# Mutating a nanobody against a DUF4440 domain-containing protein

The surface this nanobody comes to cover, on a DUF4440 domain-containing protein from Alphaproteobacteria, is mostly helical, with a few strand and loop residues alongside. It mixes leucines and aromatic rings with polar and charged side chains.

Target sequence: MSDLRAELDAWCQSYVAAFNKEDADAIAAHWTFPAVTTQKGRSFAFKSAEHFAKNTGLLLGFYRAQRVHRVERRIEDVLSLHRDAVSMTVADAMFTDDGTEIVHWQAAYVLQRIDGQWKAVMAVADGETDAWAAHGTPLGG

Starting nanobody: EVQLVESGGGLVQAGGSLRLSCVASGIDSDLDFAAWYRQPPGNERDWVATIRQGATAYADSVKGRFTVSRDNAKNTLYLQMNSLEPEDTATYYCWDVWGDIWGQGTLVTVSS

In silico complex, binder last:
Amino acid sequence: MSDLRAELDAWCQSYVAAFNKEDADAIAAHWTFPAVTTQKGRSFAFKSAEHFAKNTGLLLGFYRAQRVHRVERRIEDVLSLHRDAVSMTVADAMFTDDGTEIVHWQAAYVLQRIDGQWKAVMAVADGETDAWAAHGTPLGG
Amino acid sequence: EVQLVESGGGLVQAGGSLRLSCVASGIDSDLDFAAWYRQPPGNERDWVATIRQGATAYADSVKGRFTVSRDNAKNTLYLQMNSLEPEDTATYYCWDVWGDIWGQGTLVTVSS
């Protein structure tokens, strides 16, 4: 149904806008807690928005050191798991201020609708992890 | 349970070098996303360096002098500190960003 896709598009646009403003608290507001991210066969739990935002703040600093200016996200696929739960795959890319692509990857999220709003509860981060590993070299300024 | 232990601090003359180590123990810590912070006497904890997936970032005050690195086989994070200045005097902390786990710190004192 187009309402679901529109809601998920809005979530993605809001999420990317928060990243592009380097607003760690706004990014964390897109999640419900406890939440989990996974990569390389390991799980990492975040107990609170405060914990998540602190982690995100370091990540934003890393992106800045890599000269990331803009993040783009596009939904690739949506699987309805329940009326209030989806899994969603996205294609993400990061660009410099002159428009040069730095990295791109695919990611996955599990989202729940809570009080009328979609919140992430889980993300699969292997795609981003692999992209940065392949990009590889020192970030240093 | 995951535990981080920093070592390698001590007293060093200005212009000298030290190598700090942060050893992770526990099944699931890999220090794949980790950072060094420092707390100068009487001040707040300041970010020093980050490593994520082999890529690194540094605070402006330490660029070119400090190098963060990781030894996968030993599950150990290092901070090589060269050309030390009295302003580098601080307790240095290792932080496992994914796990939100801090070590207890190691004191570095740089004398003039």
């Amino acid at each position: 149904m187009s309402d679901l896709r529109a809601e998920l598009d809005a979530w993605c646009q809001s999420y990317v806008a928060a990243f592009n403003k380097e607003d760690a608290d706004a990014i964390a507001a897109h999640w419900t807690f406890p939440a989990v991210t996974t990569q390389k066969g390991r799980s990492f739990a975040f107990k609170s928005a405060e914990h998540f935002a602190k982690n995100t703040g370091l990540l934003l600093g890393f992106y800045r050191a890599q000269r990331v200016h803009r993040v783009e996200r596009r939904i690739e696929d949506v699987l309805s798991l329940h009326r209030d739960a989806v899994s969603m795959t996205v294609a993400d890319a990061m660009f410099t201020d002159d428009g040069t692509e730095i990295v791109h990857w695919q990611a996955a999220y599990v989202l729940q609708r809570i009080d009328g709003q979609w919140k992430a509860v889980m993300a699969v981060a292997d795609g981003e992890t692999d992209a940065w590993a392949a990009h590889g070299t020192p970030l240093g300024g | 349970e995951v535990q981080l232990v920093e070592s390698g601090g001590g007293l060093v003359q200005a212009g000298g070098s030290l190598r700090l180590s942060c050893v992770a123990s526990g099944i699931d810590s890999d220090l794949d996303f980790a950072a060094w912070y420092r707390q100068p006497p009487g001040n707040e904890r300041d970010w020093v360096a980050t490593i994520r997936q082999g890529a690194t970032a540094y605070a402006d005050s330490v660029k070119g002098r400090f190098t963060v690195s990781r030894d996968n086989a030993k599950n150990t994070l290092y901070l090589q500190m060269n050309s030390l200045e009295p302003e580098d005097t601080a307790t240095y902390y290792c932080w496992d960003v994914w796990g939100d786990i801090w070590g207890q710190g190691t004191l570095v004192t740089v004398s003039s």

All structures and effects on binding here are computed from a model of the interface, and none is measured. Numbering runs sequentially along each chain and follows no antibody scheme. Each variant is made from the best design so far, the reference, and compared with it. The first reference is the starting nanobody, which the model cannot place reliably on the target.

## Tryptophan 98 to glutamine

The predicted consequence of changing tryptophan 98 to glutamine, in the binder's CDR3, is essentially unchanged binding. Neither the large ring nor the smaller amide gives a trustworthy pose, so there are no contacts to compare. Trp98 stays.

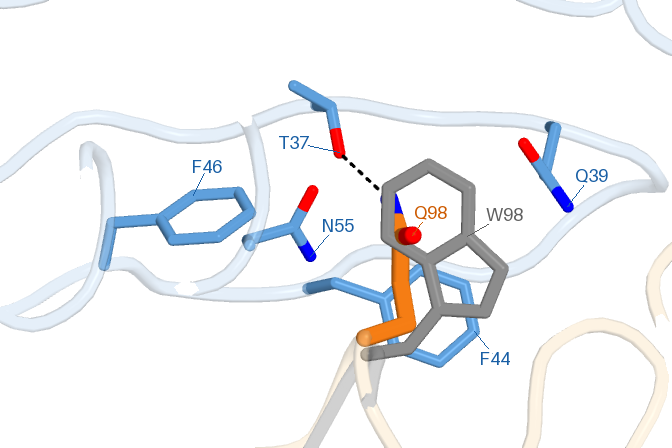
Tryptophan 98 to glutamine, with the old side chain in gray, the new one in orange, and target Thr37, Gln39, Phe44, Phe46 and Asn55 in blue. The close-ups each come from a single predicted structure, whose polar contacts are dashed; some don't hold up in repeat predictions, and the text doesn't count them.

## Tryptophan 98 to glutamate

The computed verdict on tryptophan 98 to glutamate in the binder is worse binding. The placement is still uncertain, so contacts cannot explain it. Since the similarly sized glutamine is tolerated, the negative charge may be the cost.

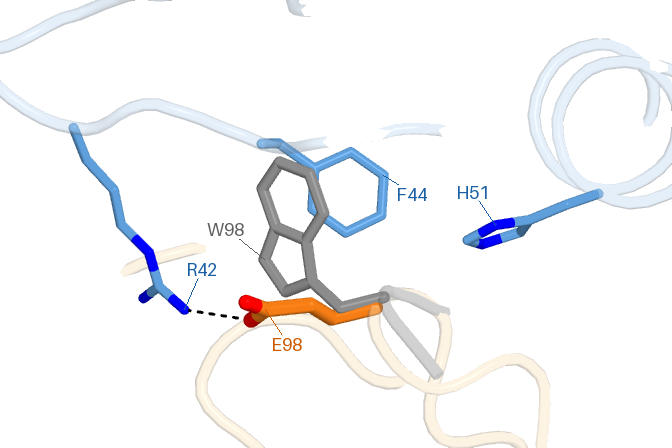
Tryptophan 98 to glutamate near target Arg42, Phe44 and His51, with the old binder laid onto the new pose.

## Glycine 99 to histidine

The thing to know about glycine 99 to histidine, in CDR3, is that it strengthens the predicted interaction. A credible pose appears, although the histidine only grazes target His51. That hardly explains the gain, and replacing a flexible glycine may instead help by restraining the loop. This variant becomes the reference.

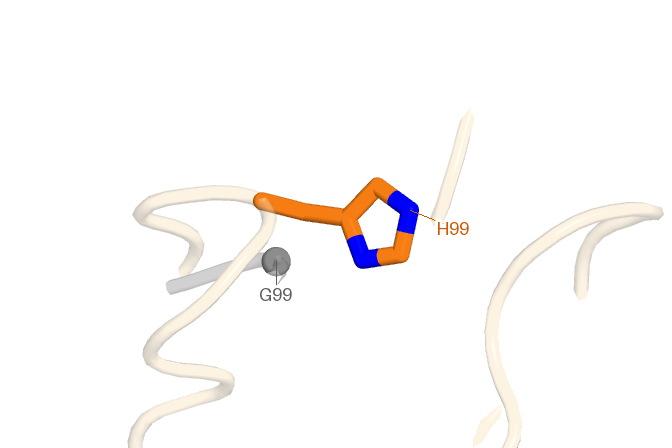
Glycine 99 to histidine, with no target residue close enough to be drawn.

## Phenylalanine 33 to tryptophan

With phenylalanine 33 to tryptophan in CDR1, the binder is a weaker predicted hit than the reference. The phenylalanine rests against target Leu58, whereas the tryptophan variant has no dependable pose. The larger ring may not fit the interface as it is currently arranged, and Phe33 stays.

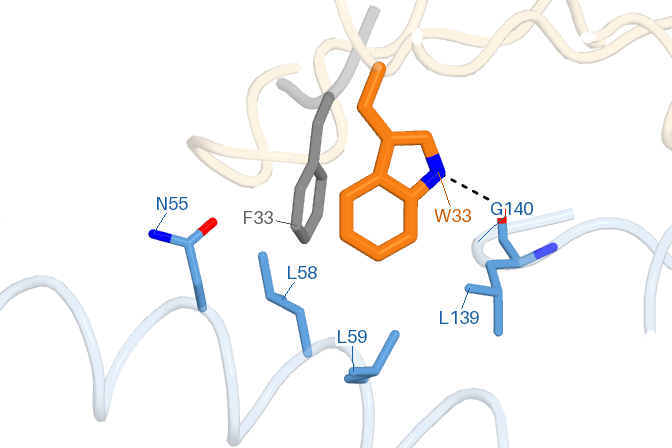
Phenylalanine 33 to tryptophan, with target Asn55, Leu58, Leu59, Leu139 and Gly140.

## Arginine 52 to tyrosine

Assessed with arginine 52 to tyrosine in CDR2, the binder is predicted to outperform the reference. The arginine lies against target Phe62, while the tyrosine also reaches Leu59, Glu128 and Trp132, a largely hydrophobic patch that plausibly suits a neutral ring.

The pose shifts too. Binder Asp32 gains a salt bridge to target Lys40, and binder Phe33 and Ala35 meet target Leu59 and Leu58, respectively. The backbone hydrogen bond from binder Val97 to target His51 is lost. Tyr52 is carried forward.

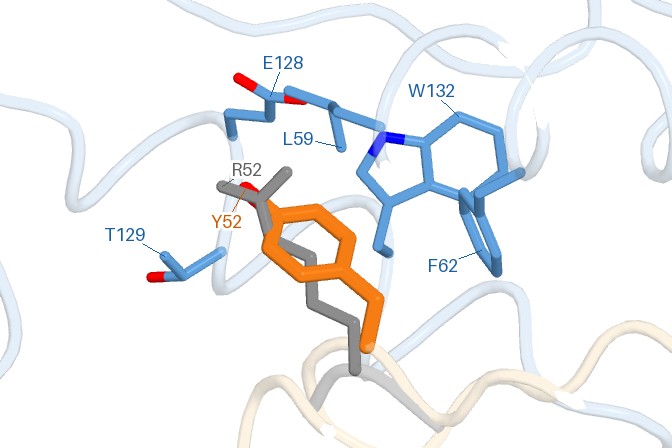
Arginine 52 to tyrosine among target Leu59, Phe62, Glu128, Thr129 and Trp132, with the old binder laid onto the new pose.

## Phenylalanine 33 to glycine

Now, when it comes to phenylalanine 33 to glycine, predicted binding gets far worse. In the reference, this binder ring covers target Asn55, Leu58 and Leu59, and without it the docking becomes uncertain. Glycine probably leaves a hole over the leucines and may loosen CDR1, so the reference stands.

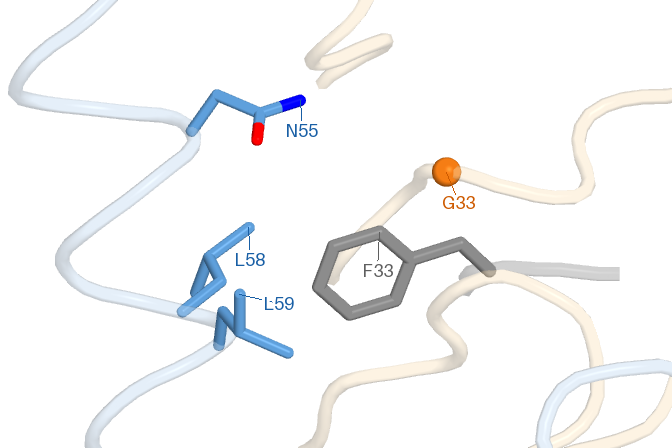
Phenylalanine 33 to glycine, with target Asn55, Leu58 and Leu59.

## Tryptophan 98 to tyrosine

Changing the binder's tryptophan 98 to tyrosine results in stronger modelled binding. The tryptophan touches target Gln39, Phe44 and Phe46, and the tyrosine keeps only Phe44, so local contacts do not explain the gain. Binder Gln53 does pick up target Trp132, suggesting that the smaller ring lets the interface settle differently. Tyr98 joins the reference.

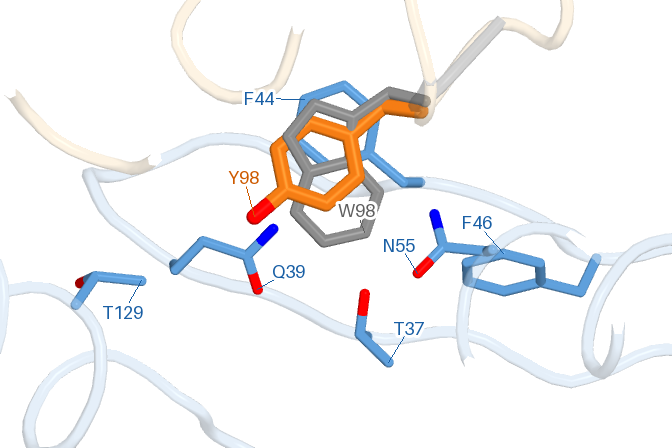
Tryptophan 98 to tyrosine, with target Thr37, Gln39, Phe44, Phe46, Asn55 and Thr129.

## Glutamine 53 to methionine

For glutamine 53 to methionine in CDR2, the verdict is poorer predicted binding. The glutamine hydrogen-bonds to target Lys40 and lies along Thr129, Trp132 and Ala133. Methionine retains only the threonine and alanine contacts. Losing both the hydrogen bond and the aromatic neighbour is the likely cost, and Gln53 stays.

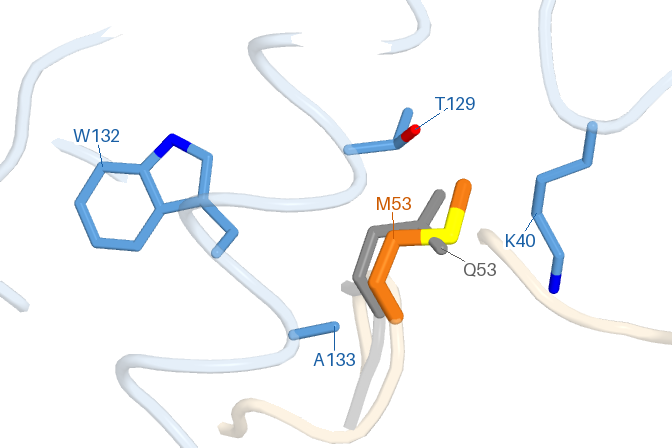
Glutamine 53 to methionine, with target Lys40, Thr129, Trp132 and Ala133.

## Alanine 35 to isoleucine, tyrosine 52 to lysine and tyrosine 98 to tryptophan

The point about combining alanine 35 to isoleucine, tyrosine 52 to lysine and tyrosine 98 to tryptophan is that it greatly weakens the predicted interaction. In the reference, binder Ala35 sits on target Leu58, and binder Tyr98 on target Phe44. Binder Tyr52 occupies its hydrophobic patch and hydrogen-bonds to target Glu128.

The variant cannot be placed with confidence and is dropped. Crowding at position 35 or charge at 52 could contribute, but this variant cannot separate the three mutations.

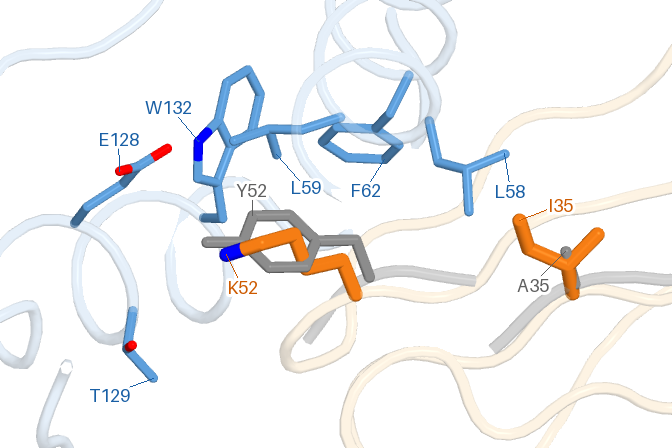
Tyrosine 52 to lysine and alanine 35 to isoleucine, with target Leu58, Leu59, Phe62, Glu128, Thr129 and Trp132.

## Tyrosine 52 to lysine

The binder with tyrosine 52 to lysine alone is a weaker computed hit than the reference. Lysine still touches target Leu59 and Phe62, but trades Trp132 and Glu128 for Leu139 and Gly140, hydrogen-bonding to that glycine's backbone.

As the pose shifts, binder Asp32 switches its salt bridge from target Lys40 to Arg42. Binder Gln53 reaches target Pro138, and binder Val97 regains its bond to target His51. Binder Asp28, however, loses its backbone hydrogen bond to target Arg42, and binder Ala35 leaves target Leu58. The new contacts apparently do not repay the losses, so Tyr52 stays.

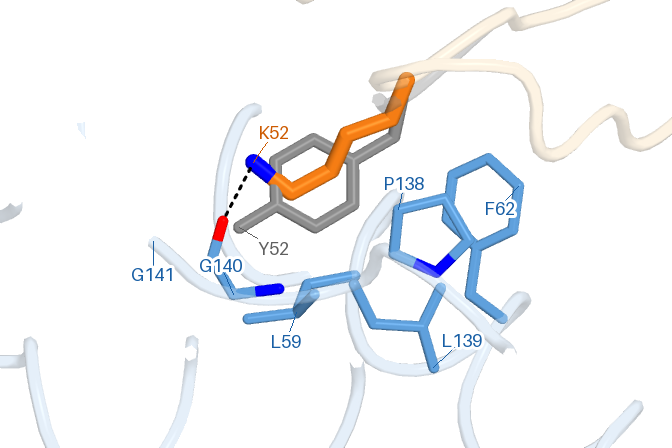
Tyrosine 52 to lysine near target Leu59, Phe62, Pro138, Leu139, Gly140 and Gly141, with the old binder laid onto the new pose.

## Phenylalanine 33 to tryptophan, alongside Tyr52 and Tyr98

Assessed in this background, phenylalanine 33 to tryptophan gives a binder expected to outperform the reference. The indole preserves the packing on target Leu58 and Leu59 and adds a hydrogen bond to Asn55, which a phenyl ring cannot offer. Binder Tyr98 also gains target Gln39.

This mutation is unfavourable before the two tyrosines arrive, so the intervening change of pose may be what makes room for it. Trp33 is kept.

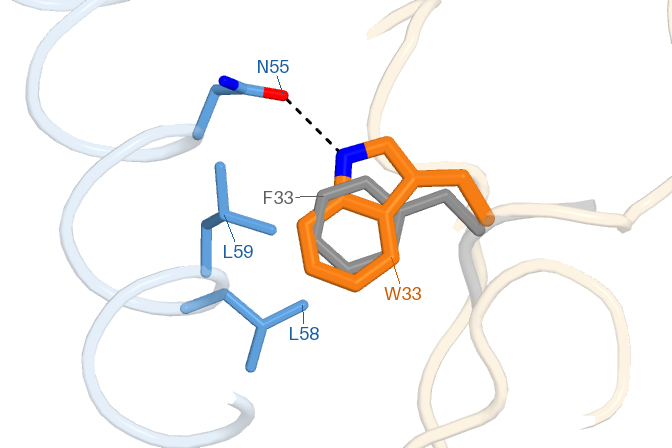
Phenylalanine 33 to tryptophan, with target Asn55, Leu58 and Leu59.

## Tyrosine 98 to isoleucine

When it comes to the binder's tyrosine 98 to isoleucine, modelled binding falls sharply. The tyrosine leans on target Gln39 and Phe44, and with isoleucine no reliable pose remains. Hydrophobicity alone seems insufficient, perhaps because a short, branched chain lacks a ring's reach and flat face. Tyr98 stays.

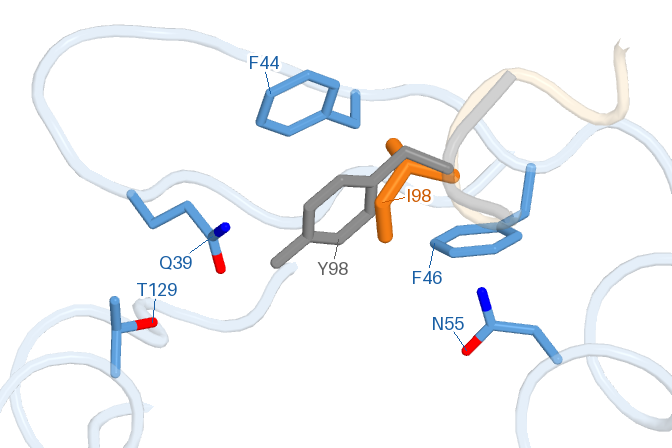
Tyrosine 98 to isoleucine, with target Gln39, Phe44, Phe46, Asn55 and Thr129.

## Aspartate 28 to glycine, glutamine 53 to methionine and alanine 55 to glycine

The joint consequence of aspartate 28 to glycine, glutamine 53 to methionine and alanine 55 to glycine is stronger predicted binding. In CDR1, Gly28 makes a backbone hydrogen bond to target Arg42, which the aspartate only brushes. In CDR2, Met53 replaces the hydrogen bond to target Lys40 with packing and keeps Thr129, Trp132 and Ala133. Binder Gly55 largely gives up the alanine's contact with target Phe62.

Framework Trp47 now meets target Leu58, while binder Val97 leaves that leucine and recovers its bond to target His51. Methionine alone is unfavourable in an earlier background, so the glycines or binder Trp33 may help accommodate it. No single mutation can take the credit, and all three go forward.

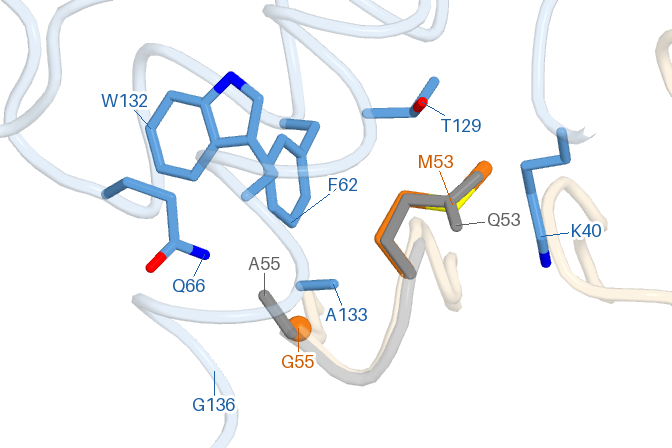
Glutamine 53 to methionine and alanine 55 to glycine, with target Lys40, Phe62, Gln66, Thr129, Trp132, Ala133 and Gly136.

## Aspartate 100 to glutamate

The verdict on aspartate 100 to glutamate, in CDR3, is much worse computed binding. The aspartate sits against target His51 and forms a salt bridge with Lys54. Glutamate keeps the charge, yet the pose becomes unreliable, suggesting that one extra methylene misplaces the carboxylate. The mutation is dropped.

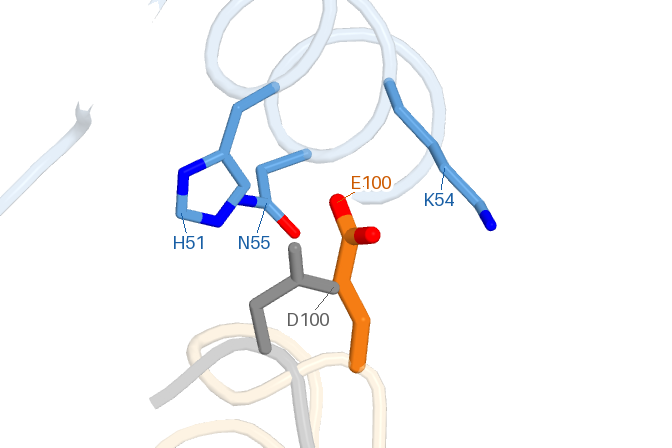
Aspartate 100 to glutamate, with target His51, Lys54 and Asn55.

## Aspartate 100 to threonine

What matters about the binder's aspartate 100 to threonine is that it severely weakens the predicted interaction. Threonine is short but cannot form the salt bridge to target Lys54, and the placement is again uncertain. Taken with the glutamate result, this suggests that both length and charge count. Asp100 stays.

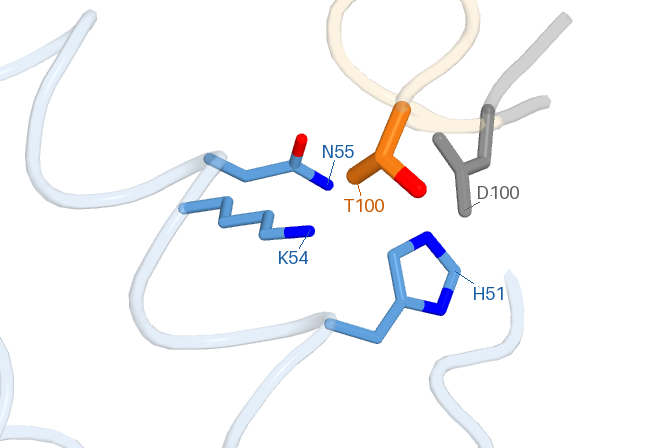
Aspartate 100 to threonine, with target His51, Lys54 and Asn55.

## Tyrosine 98 to tryptophan

With tyrosine 98 to tryptophan, the binder is predicted to be comparable to the reference. Tryptophan keeps target Gln39 and Phe44 and adds Thr129. Binder Asp32 gains packing against target Lys40, while binder Val97 exchanges its bond to target His51 for contact with Leu58. These changes seem to balance, and Tyr98 is retained.

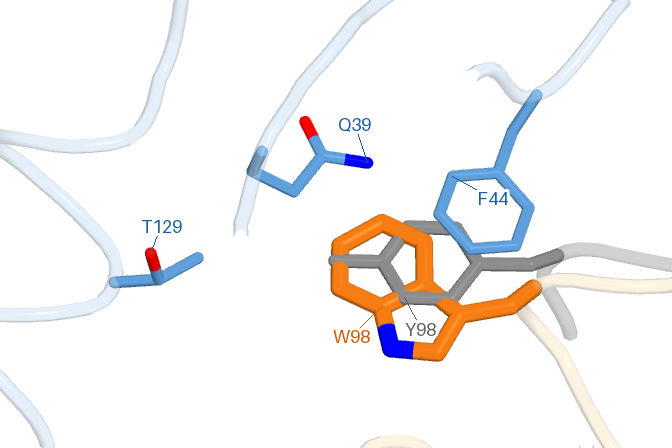
Tyrosine 98 to tryptophan, with target Gln39, Phe44 and Thr129.

## The resulting design

The best design overall is the variant that introduces Gly28, Met53 and Gly55, on top of Trp33, Tyr52, Tyr98 and His99. It is predicted to bind far better than the starting nanobody, and its interface is modelled with confidence.

Final nanobody: EVQLVESGGGLVQAGGSLRLSCVASGIGSDLDWAAWYRQPPGNERDWVATIYMGGTAYADSVKGRFTVSRDNAKNTLYLQMNSLEPEDTATYYCWDVYHDIWGQGTLVTVSS

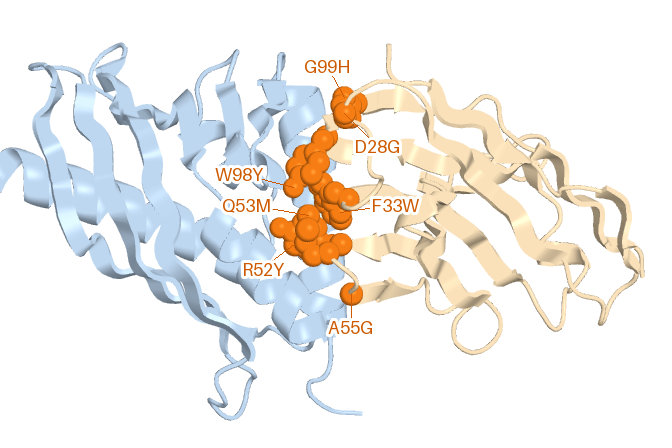
The whole final complex, with the target in pale blue, the binder in pale orange and the side chains that differ from the start as orange spheres.

## What this target wants from a binder

The predictions favour aromatic cover for the target's helical Leu58, Leu59, Phe62 and Trp132. Binder Trp33 and Tyr52 supply it while hydrogen-bonding to target Asn55 and Glu128, respectively, and binder Ala35, Trp47, Thr50 and Trp95 gather around target Leu58. Over the target's strand residue Phe44, the predictions favour tyrosine or tryptophan at binder position 98, with histidine beside it at 99.

The target's lysines are met by acids: binder Asp30 and Asp32 pair with target Lys40, and binder Asp100 with target Lys54. Methionine at binder position 53 is favoured only in combination, here with glycines at 28 and 55.

In this pose, the predictions argue against glycine at binder position 33, lysine or arginine at 52, isoleucine at 98, and glutamate or threonine at 100. They also caution against discarding a side chain for good, since tryptophan at 33 is favoured only after other parts of the interface have changed.